Designing an antibody Fv against a MarR family protein

The target was a MarR family protein from the Rhizobium/Agrobacterium group: MVPSGSITADGLSFSALASRRILENKLPEETAQARLKQIGMMNVLHYMVNAGRELTVATIVAETGLTRTGVNEVILPLVQKGLVIERLSTNTMGRGKARVFTVSSALLPSPSDR

The starting Fv, numbered sequentially along each chain, was: VH: EVQLQESGPSLVKPSQTLSLTCSVTGDSISRNASSWIRKFPGNKLEYMGYIHPEGITNYHPSLKSRISITRDTSKNQYYLQLNSVTTEDTATYYCARYLFKYWGQGTSVTVSS VL: DIVLTQSPATLSVTPGDSVSLSCRASQSVDNLLHWYQQKSHESPRLLIKYASTLVSGIPSRFSGSGSGTDFTLSINSVETEDFGMYFCQQVSFALTTFGGGTKLEIK

Here is the predicted structure of the unmutated complex.
Amino acid sequence: MVPSGSITADGLSFSALASRRILENKLPEETAQARLKQIGMMNVLHYMVNAGRELTVATIVAETGLTRTGVNEVILPLVQKGLVIERLSTNTMGRGKARVFTVSSALLPSPSDR
Amino acid sequence: EVQLQESGPSLVKPSQTLSLTCSVTGDSISRNASSWIRKFPGNKLEYMGYIHPEGITNYHPSLKSRISITRDTSKNQYYLQLNSVTTEDTATYYCARYLFKYWGQGTSVTVSS
Amino acid sequence: DIVLTQSPATLSVTPGDSVSLSCRASQSVDNLLHWYQQKSHESPRLLIKYASTLVSGIPSRFSGSGSGTDFTLSINSVETEDFGMYFCQQVSFALTTFGGGTKLEIK
């Protein structure tokens, strides 16, 4: 049985697509360091999704060790670029609305490719 | 240089549909989110919604039943459609991109009989 | 929605005065607050991003401070070109909201 190489190609495809979209798309006054942080964040988010974790500011803080402010400043550009999608969840704890994120489906294999 | 230009009717009758176009030059609309904002008489600003590079839209909840934001990437244009307008929809309409760094000049729309 | 309350509604000053404009959020928005200036018949102009970061090309007499729920835009030595409307905007959620504005006018 010859092992499939498609798993490696799929993982490289996500990282390559995210990196290209970030490096080719500067927002006004965005630094190169900010784009490198965005690329790193996308890979962390992809890992967390594959591990079955919910994506919130709190879970991303716990995973990365960044401050809330640091997470927010990386995530907002990613939402603007369409790489991350933000939704509000009805808060079950009475603390107001919670922000929940998903990774854009454009960075994932098409269902028909499975 | 990135430029945004709104176009469309300046007068629309109540119950009709308001349709506006934002023409973009100097950048591709397929790269970043494209937004609509309006300013009411009295200087109140309202964010209406956006369409992001994948074509997914997100609308202000108060407008969700009446609003549609679409795009044509081959023309580098994106559009606002607001159904069933009333005099409360009289405003100056702006298109904006790049975390609200770039704005169009705005187009004044009056809804009146 | 996050409500942003700006005060005062109108601020009358003489050129050369130093002023502070207030924006309060109904819940924490961390540092995700922007400030705009809008003069008559013009589009909004971004002055300050992320509460305190001055946008390139904006005069250094403008500064921003605050985090969480309470934010301030300061203008040191107001110039005649500074009169107009000032808006805060929260960008903590994908659908942003604006404050009601402060009119800065000549005394």
């Amino acid at each position: 049985m010859v092992p499939s190489g498609s798993i490696t190609a799929d993982g490289l495809s996500f990282s390559a697509l995210a990196s290209r979209r970030i490096l080719e798309n500067k927002l006004p006054e965005e630094t190169a360091q900010a784009r490198l942080k965005q690329i790193g964040m996308m890979n962390v988010l992809h890992y967390m999704v594959n591990a079955g974790r919910e994506l919130t500011v709190a879970t991303i803080v716990a995973e990365t060790g960044l401050t809330r402010t640091g997470v927010n400043e990386v995530i907002l550009p990613l939402v603007q670029k369409g790489l991350v999608i933000e939704r509000l969840s009805t808060n079950t704890m009475g603390r107001g609305k919670a922000r929940v994120f998903t990774v854009s489906s454009a960075l994932l294999p098409s269902p028909s490719d499975r | 240089e990135v430029q945004l230009q709104e176009s469309g009717p300046s007068l629309v009758k109540p119950s009709q549909t308001l349709s506006l176009t934002c023409s973009v030059t100097g950048d591709s609309i397929s790269r970043n989110a494209s937004s609509w904002i309006r300013k009411f008489p009295g200087n109140k600003l309202e964010y209406m919604g956006y369409i992001h590079p994948e074509g997914i839209t997100n609308y202000h909840p108060s407008l969700k039943s009446r609003i549609s934001i679409t795009r044509d990437t081959s023309k580098n244009q994106y559009y606002l459609q607001l159904n069933s307008v009333t005099t409360e929809d009289t405003a100056t309409y702006y298109c904006a991109r790049y975390l609200f760094k770039y704005w169009g000049q705005g187009t004044s729309v009056t809804v009146s009989s | 929605d996050i409500v942003l309350t700006q005060s005062p509604a109108t601020l009358s000053v003489t050129p050369g005065d130093s002023v502070s404009l207030s924006c309060r959020a109904s819940q924490s928005v961390d540092n995700l607050l922007h400030w705009y200036q809008q003069k008559s018949h013009e589009s909004p102009r971004l002055l300050i991003k992320y509460a305190s970061t001055l946008v390139s090309g904006i005069p250094s007499r403008f500064s921003g401070s605050g985090s969480g729920t309470d934010f301030t835009l300061s203008i040191n030595s107001v110039e005649t070109e500074d009169f107009g409307m000032y808006f805060c905007q929260q960008v903590s959620f994908a659908l942003t909201t604006f404050g009601g504005g402060t009119k800065l006018e000549i005394k």

All the structures and binding effects described here were predicted by computation, and none was measured.

Step 1. We began with VH R31S/N32L in CDR-H1, and predicted binding was essentially unchanged. Both original residues had hydrogen-bonded to target N25, and the arginine also to the backbone of target E24. The serine only grazed the surface, while the leucine packed against target L27, Q80 and K81. New packing may have offset the lost bonds. The starting design remained the reference, the best design so far, on which each step was built.

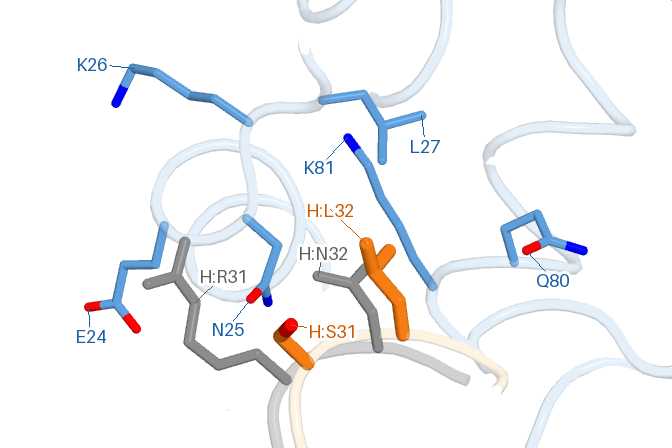
VH R31S/N32L is shown near target E24, N25, L27, Q80 and K81, with old side chains in gray, new ones in orange and target residues in blue. In every panel, a dashed line is a polar contact in that particular model; a bond that most other predictions lack is treated as absent in the text.

Step 2. With VH N32G and VL L32Y, predicted affinity fell sharply. Glycine gave up the hydrogen bond to target N25, and neighboring VH A33 lost its packing on target Q80. In CDR-L1, the tyrosine kept contact with target N72 and bonded to the backbone of target R68 and T69, but VL D30 lost its bond to target N72. Either substitution could have unsettled its neighbors, and neither was kept.

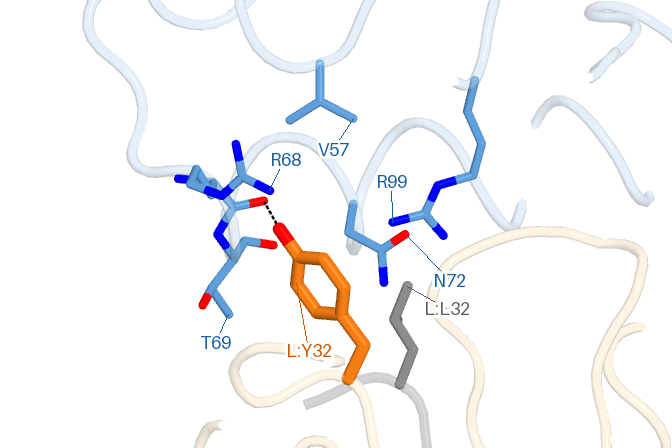
VL L32Y is shown with target R68, T69, N72 and R99.

Step 3. VL D30L/Y50A/F93I, one substitution in each light-chain CDR, came out behind in the prediction. Leucine could not replace the aspartate's salt bridge to target R68 or its hydrogen bond to target N72. Alanine no longer reached target E73 and L76, where the tyrosine had rested, and isoleucine held target R99 but lost the phenylalanine's contact with target L88. With losses at all three sites, the cost could not be assigned to one. The reference stood.

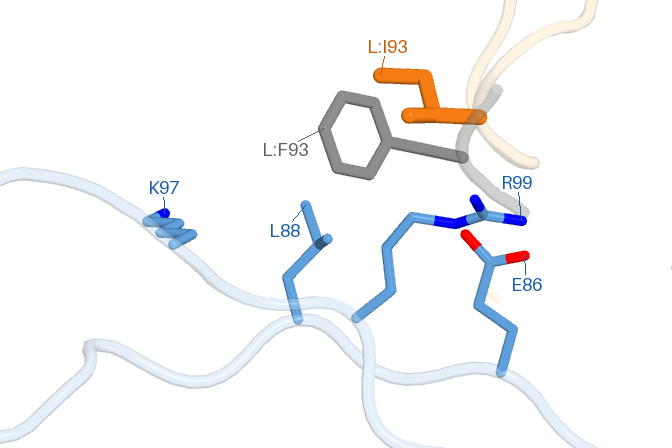
VL F93I is shown with target E86, L88, K97 and R99.

Step 4. Next came VH E54R in CDR-H2 with VL L32F, and predicted binding was greatly reduced. The glutamate had hydrogen-bonded to target S104, and the leucine had packed against target N72. The variant could not be placed reliably on the target, so there were no new contacts to interpret, and it was dropped. As in step 2, an aromatic ring at VL 32 accompanied a large setback, hinting at limited room.

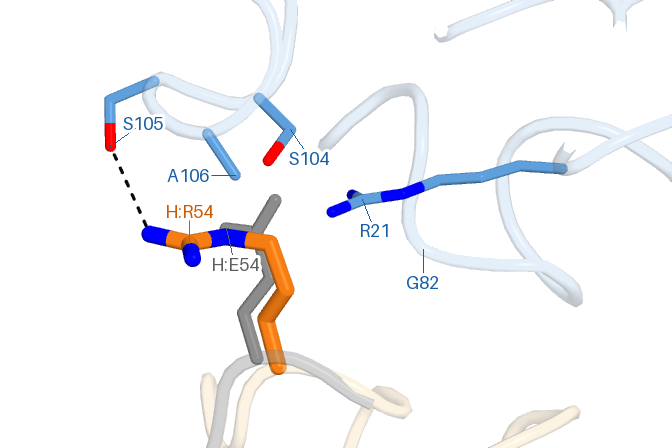
VH E54R is shown with target R21, G82, S104 and A106.

Step 5. Predicted affinity rose with the single substitution VH Y98G in CDR-H3. The tyrosine had lain against target L27 and P28, which glycine scarcely reached. However, VH N32 now packed on target L27 and VH H52 on target V79, while framework residue VL K49 traded its salt bridge with target E29 for a bond to that residue's backbone. Removing the ring may have let the surrounding loops settle more closely. This design became the reference.

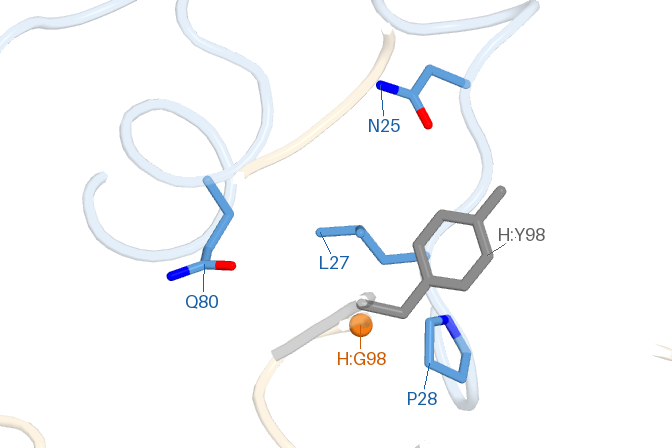
VH Y98G is shown with target N25, L27, P28 and Q80.

Step 6. VH A33L/I56L, in CDR-H1 and CDR-H2, improved the modelled interface. At VH 33, leucine did what alanine had done, packing on target Q80 and sharing a backbone-to-backbone hydrogen bond with it. VH 56 lost its contact with target I85, and VH H52 let go of target V79. The contacts did not explain the gain, but both substitutions were carried forward.

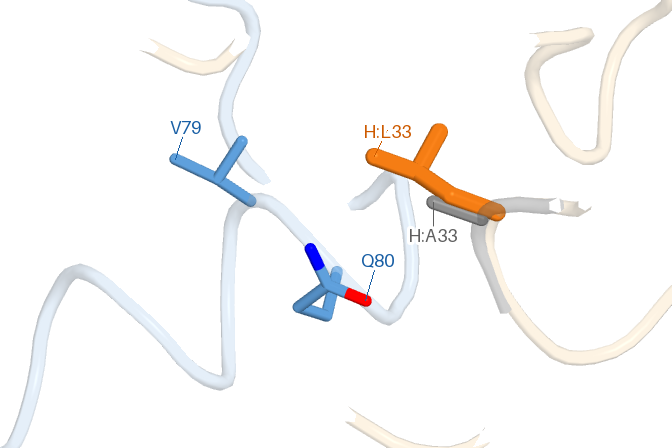
VH A33L is shown beside target V79 and Q80.

Step 7. When VH E54L was paired with VL Q27E in CDR-L1, predicted affinity decreased. The leucine exchanged a hydrogen bond to target S104 for packing on target A106. The new glutamate made no lasting contact, whereas glutamine had donated a hydrogen bond to the backbone of target K97, something a carboxylate cannot do. The lost bonds may have outweighed the new packing, and the pair was set aside.

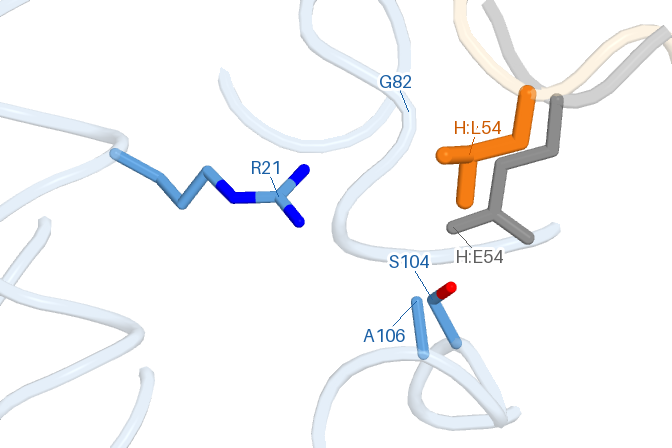
VH E54L is shown with target R21, G82, S104 and A106.

Step 8. VH G98D with VL Q27L/Y50K came out far behind in the prediction. The aspartate placed a charge against nonpolar target P28, and the leucine lost the bond to target K97. In CDR-L2, lysine still touched target E73 but formed no salt bridge and lacked the tyrosine's packing on target L76. Refilling VH 98 and losing the aromatic surface were both plausible costs. The reference did not change.

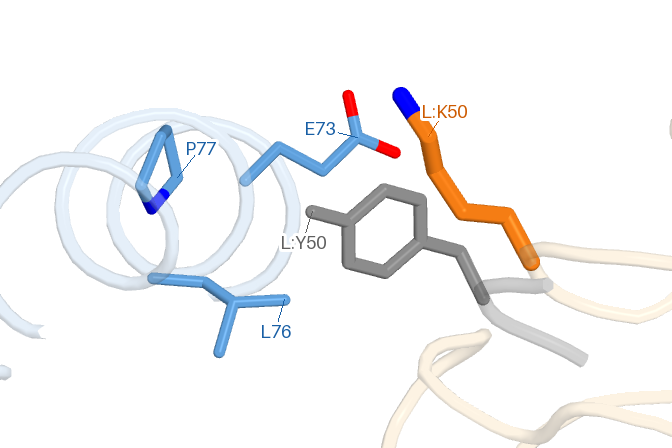
VL Y50K is shown with target E73, L76 and P77.

Step 9. Combining VH R31S with VL V55I/S92Y increased predicted affinity. The serine kept the packing on target N25 without the arginine's hydrogen bonds. In CDR-L2, isoleucine lay against target E29 as valine had, while VL K49 and VL S56 gained hydrogen bonds to that residue. In CDR-L3, tyrosine turned a marginal position into one that bonded to target R68 and packed on target R99. Its ring and hydroxyl plausibly suited these arginines, though its contribution was not isolated. All three substitutions entered the reference.

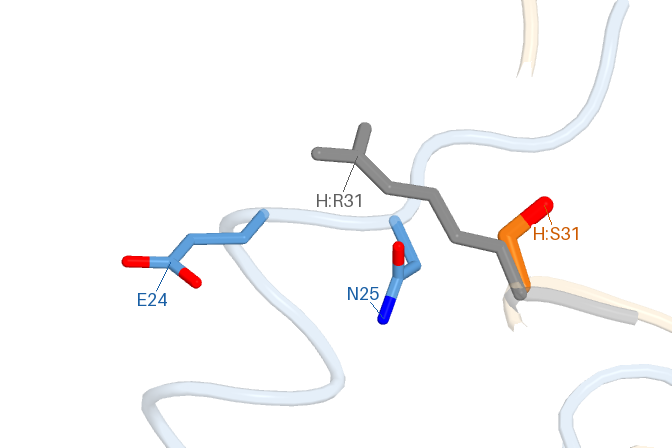
VH R31S is shown with target E24 and N25.

Step 10. With VH S31K/G98Y and VL Y92S, the modelled interface deteriorated. The lysine added a backbone hydrogen bond to target N25. The restored VH tyrosine again covered target L27 and P28, and VH N32 lost its packing on target L27, reversing a change seen in step 5. Serine at VL 92 offered only a backbone bond to target R99. The result fitted the idea that bulk at VH 98 hindered its neighbors, although the other substitutions may have contributed. None was retained.

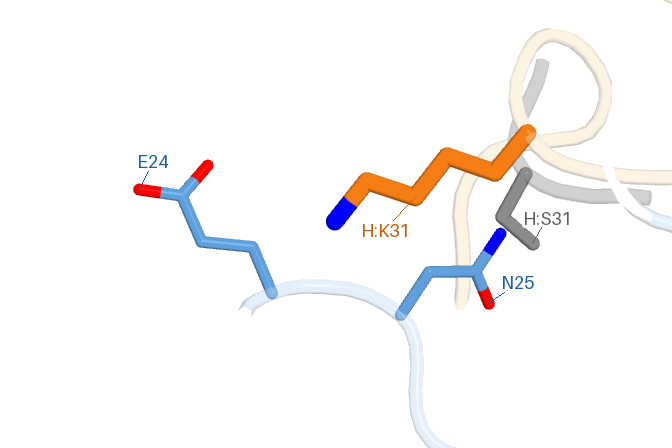
VH S31K is shown with target E24 and N25.

Step 11. VH N32H with VL L32Q/Y50R reduced predicted binding. Histidine and glutamine preserved their predecessors' packing, on target L27 and N72 respectively. The arginine gained a salt bridge to target E73 but lost target L76, and VL D30 lost a salt bridge it had by then formed with target R99. One reading was that a new charge pair did not repay the loss of hydrophobic packing. The reference stayed in place.

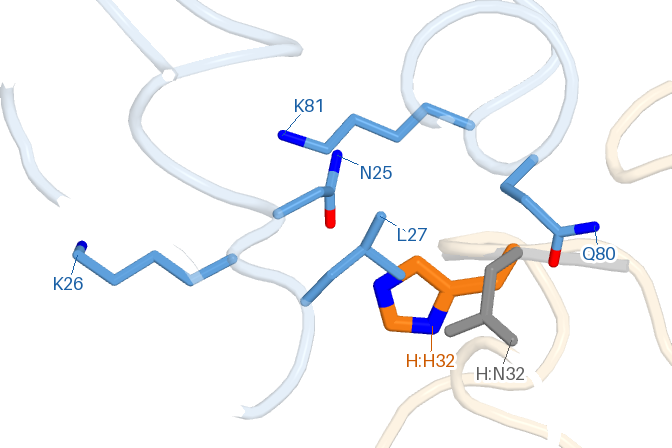
VH N32H is shown with target N25, L27, Q80 and K81.

Step 12. VH S30T/K101M left predicted affinity about level. The threonine in CDR-H1 brushed target R21, where serine had made no stable contact. In CDR-H3, methionine packed on target P28 as lysine had and also reached target E29, suggesting that the aliphatic chain mattered more here than the charge. The pair was not adopted.

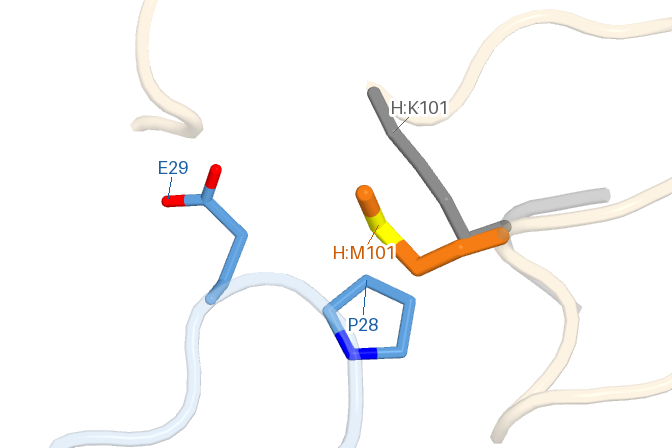
VH K101M is shown with target P28 and E29.

Step 13. After VH G98S and VL D30P/V91F, predicted affinity fell steeply. The aspartate had formed salt bridges with target R68 and R99 and a hydrogen bond with target N72, and proline kept none of them. Serine and phenylalanine made firmer contact than their predecessors with target P28 and L76 respectively. Losing the charged network seemed the likeliest cause, though the added bulk could also have hurt. The variant was discarded.

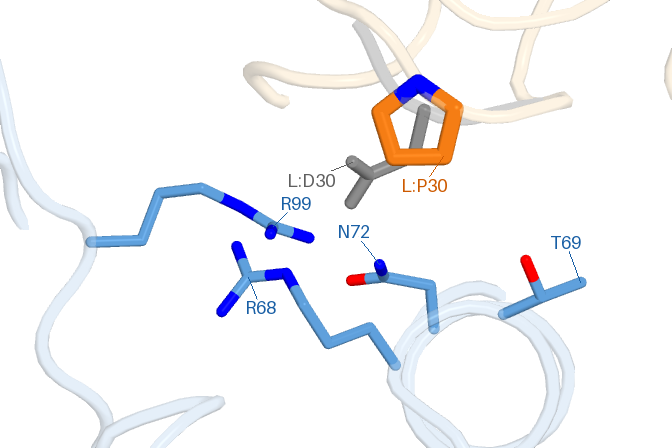
VL D30P is shown with target R68, T69, N72 and R99.

Step 14. For VH N58G/K101M, predicted binding was much the same as for the reference. VH 58, in CDR-H2, had no persistent contact before or after, and methionine simply took over the lysine's packing on target P28. The similar contacts matched the similar outcome, and the reference was kept.

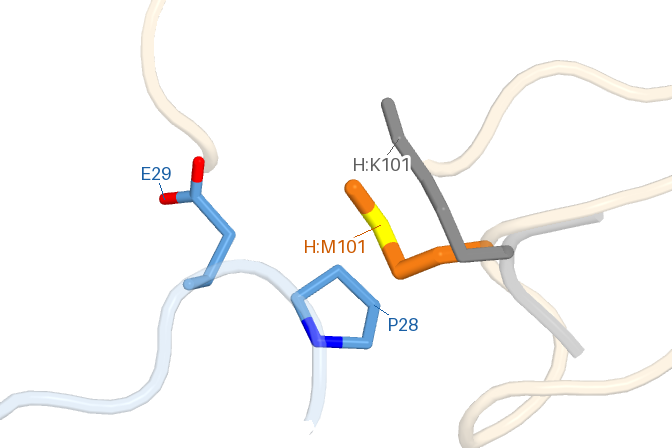
VH K101M is shown next to target P28 and E29.

Step 15. VH G98Q with VL N31M came out behind in the prediction. Glutamine occupied target L27 and P28, and once again VH N32 lost its packing on target L27. In CDR-L1, methionine gave up the asparagine's hydrogen bond to target E73 and only skimmed target T69. Crowding, the lost bond or both could have been responsible, and neither substitution went forward.

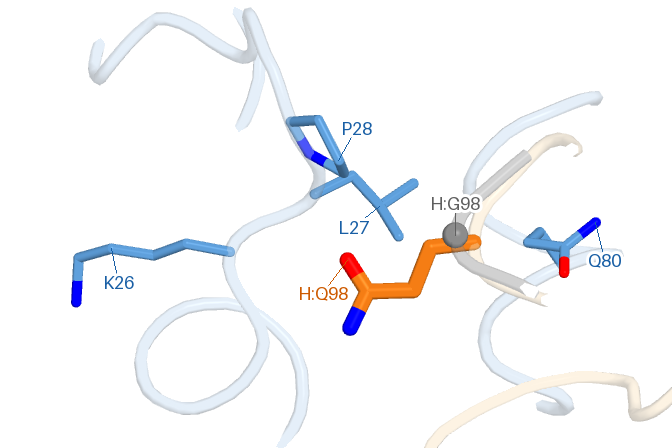
VH G98Q is shown with target K26, L27, P28 and Q80.

Step 16. With VH P53I and VL Y92E, the modelled interface deteriorated markedly. In CDR-H2, isoleucine kept the proline's contact with target G82 but not with target K81, and it may have loosened the loop. The glutamate lost the tyrosine's bond to target R68 and formed a salt bridge with target R99, while VL D30 lost its own bridge there. The two acids may have competed for one arginine. The reference held.

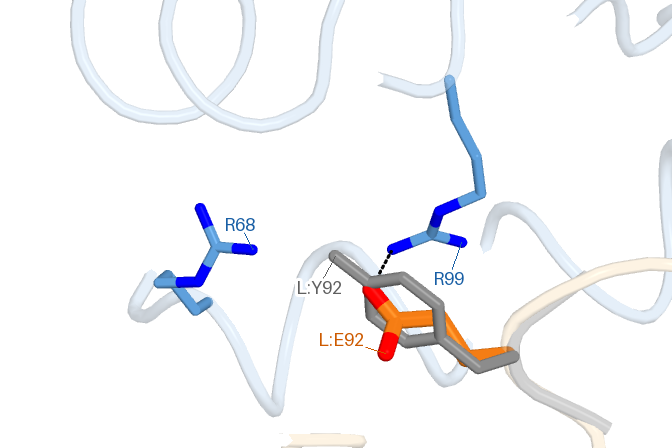
VL Y92E is shown with target R68 and R99.

Step 17. VH S30T/L33A/N58G came out ahead in the prediction and became the reference. Neither VH 30 nor VH 58 made lasting contact before or after, and alanine kept the leucine's backbone bond and packing with target Q80. VH H52 lost contact with target G82 and I85, so the contacts offered no clear explanation. VH S30T and VH N58G had each appeared in a neutral pair, but that did not establish the alanine as the cause.

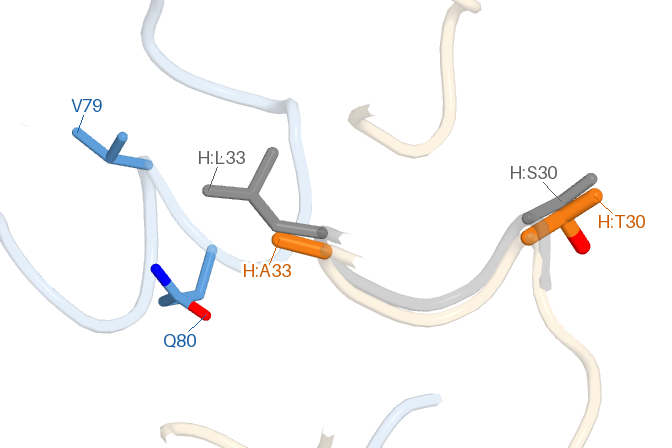
VH S30T/L33A is shown with target V79 and Q80.

The design from step 17 was the best overall, with a confidently modelled interface and predicted binding greatly improved over the start. It carried VH S30T/R31S/I56L/N58G/Y98G and VL V55I/S92Y.

Its sequence was: VH: EVQLQESGPSLVKPSQTLSLTCSVTGDSITSNASSWIRKFPGNKLEYMGYIHPEGLTGYHPSLKSRISITRDTSKNQYYLQLNSVTTEDTATYYCARGLFKYWGQGTSVTVSS VL: DIVLTQSPATLSVTPGDSVSLSCRASQSVDNLLHWYQQKSHESPRLLIKYASTLISGIPSRFSGSGSGTDFTLSINSVETEDFGMYFCQQVYFALTTFGGGTKLEIK

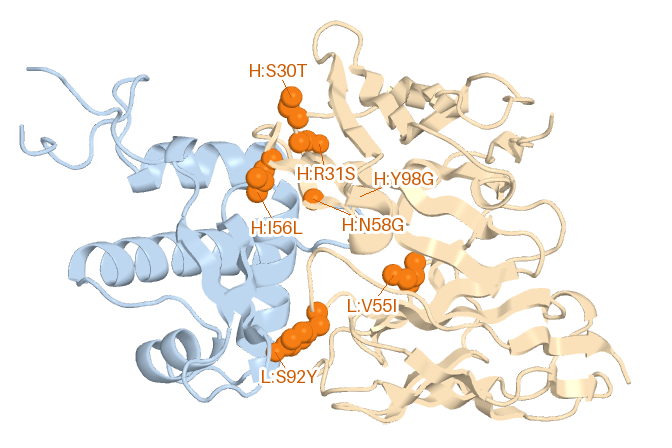
The whole final complex is shown with the target in pale blue, the binder in pale orange and the side chains that differ from the start as orange spheres.

So what did this target want from a binder? On the light chain, the predictions favored an aspartate at VL 30 to engage target R68, N72 and R99, a hydrogen-bonding residue at VL 31 for target E73, and a modest aliphatic side chain at VL 32. They favored tyrosine at VL 50, across target E73 and L76, and aromatic residues at VL 92 and VL 93 against target R99, with VL 49, 55 and 56 holding target E29.

On the heavy chain, the clearest preference, and the only one tested alone, was glycine at VH 98. Around it, VH N32 met target L27, VH A33 bonded through its backbone to target Q80, VH P53 lay on target K81 and G82, and VH L99 packed on target L76 and Q80. Serine sufficed at VH 31, and either lysine or methionine served at VH 101 against target P28.

The predictions argued against refilling VH 98. On the weaker evidence of combined substitutions, they also disfavored aromatic rings at VL 32, basic residues or alanine at VL 50, a second acid at VL 92, and replacing VL D30, VH P53 or VH E54. An added contact or salt bridge was no assurance of higher predicted affinity, particularly when a neighboring residue lost its own.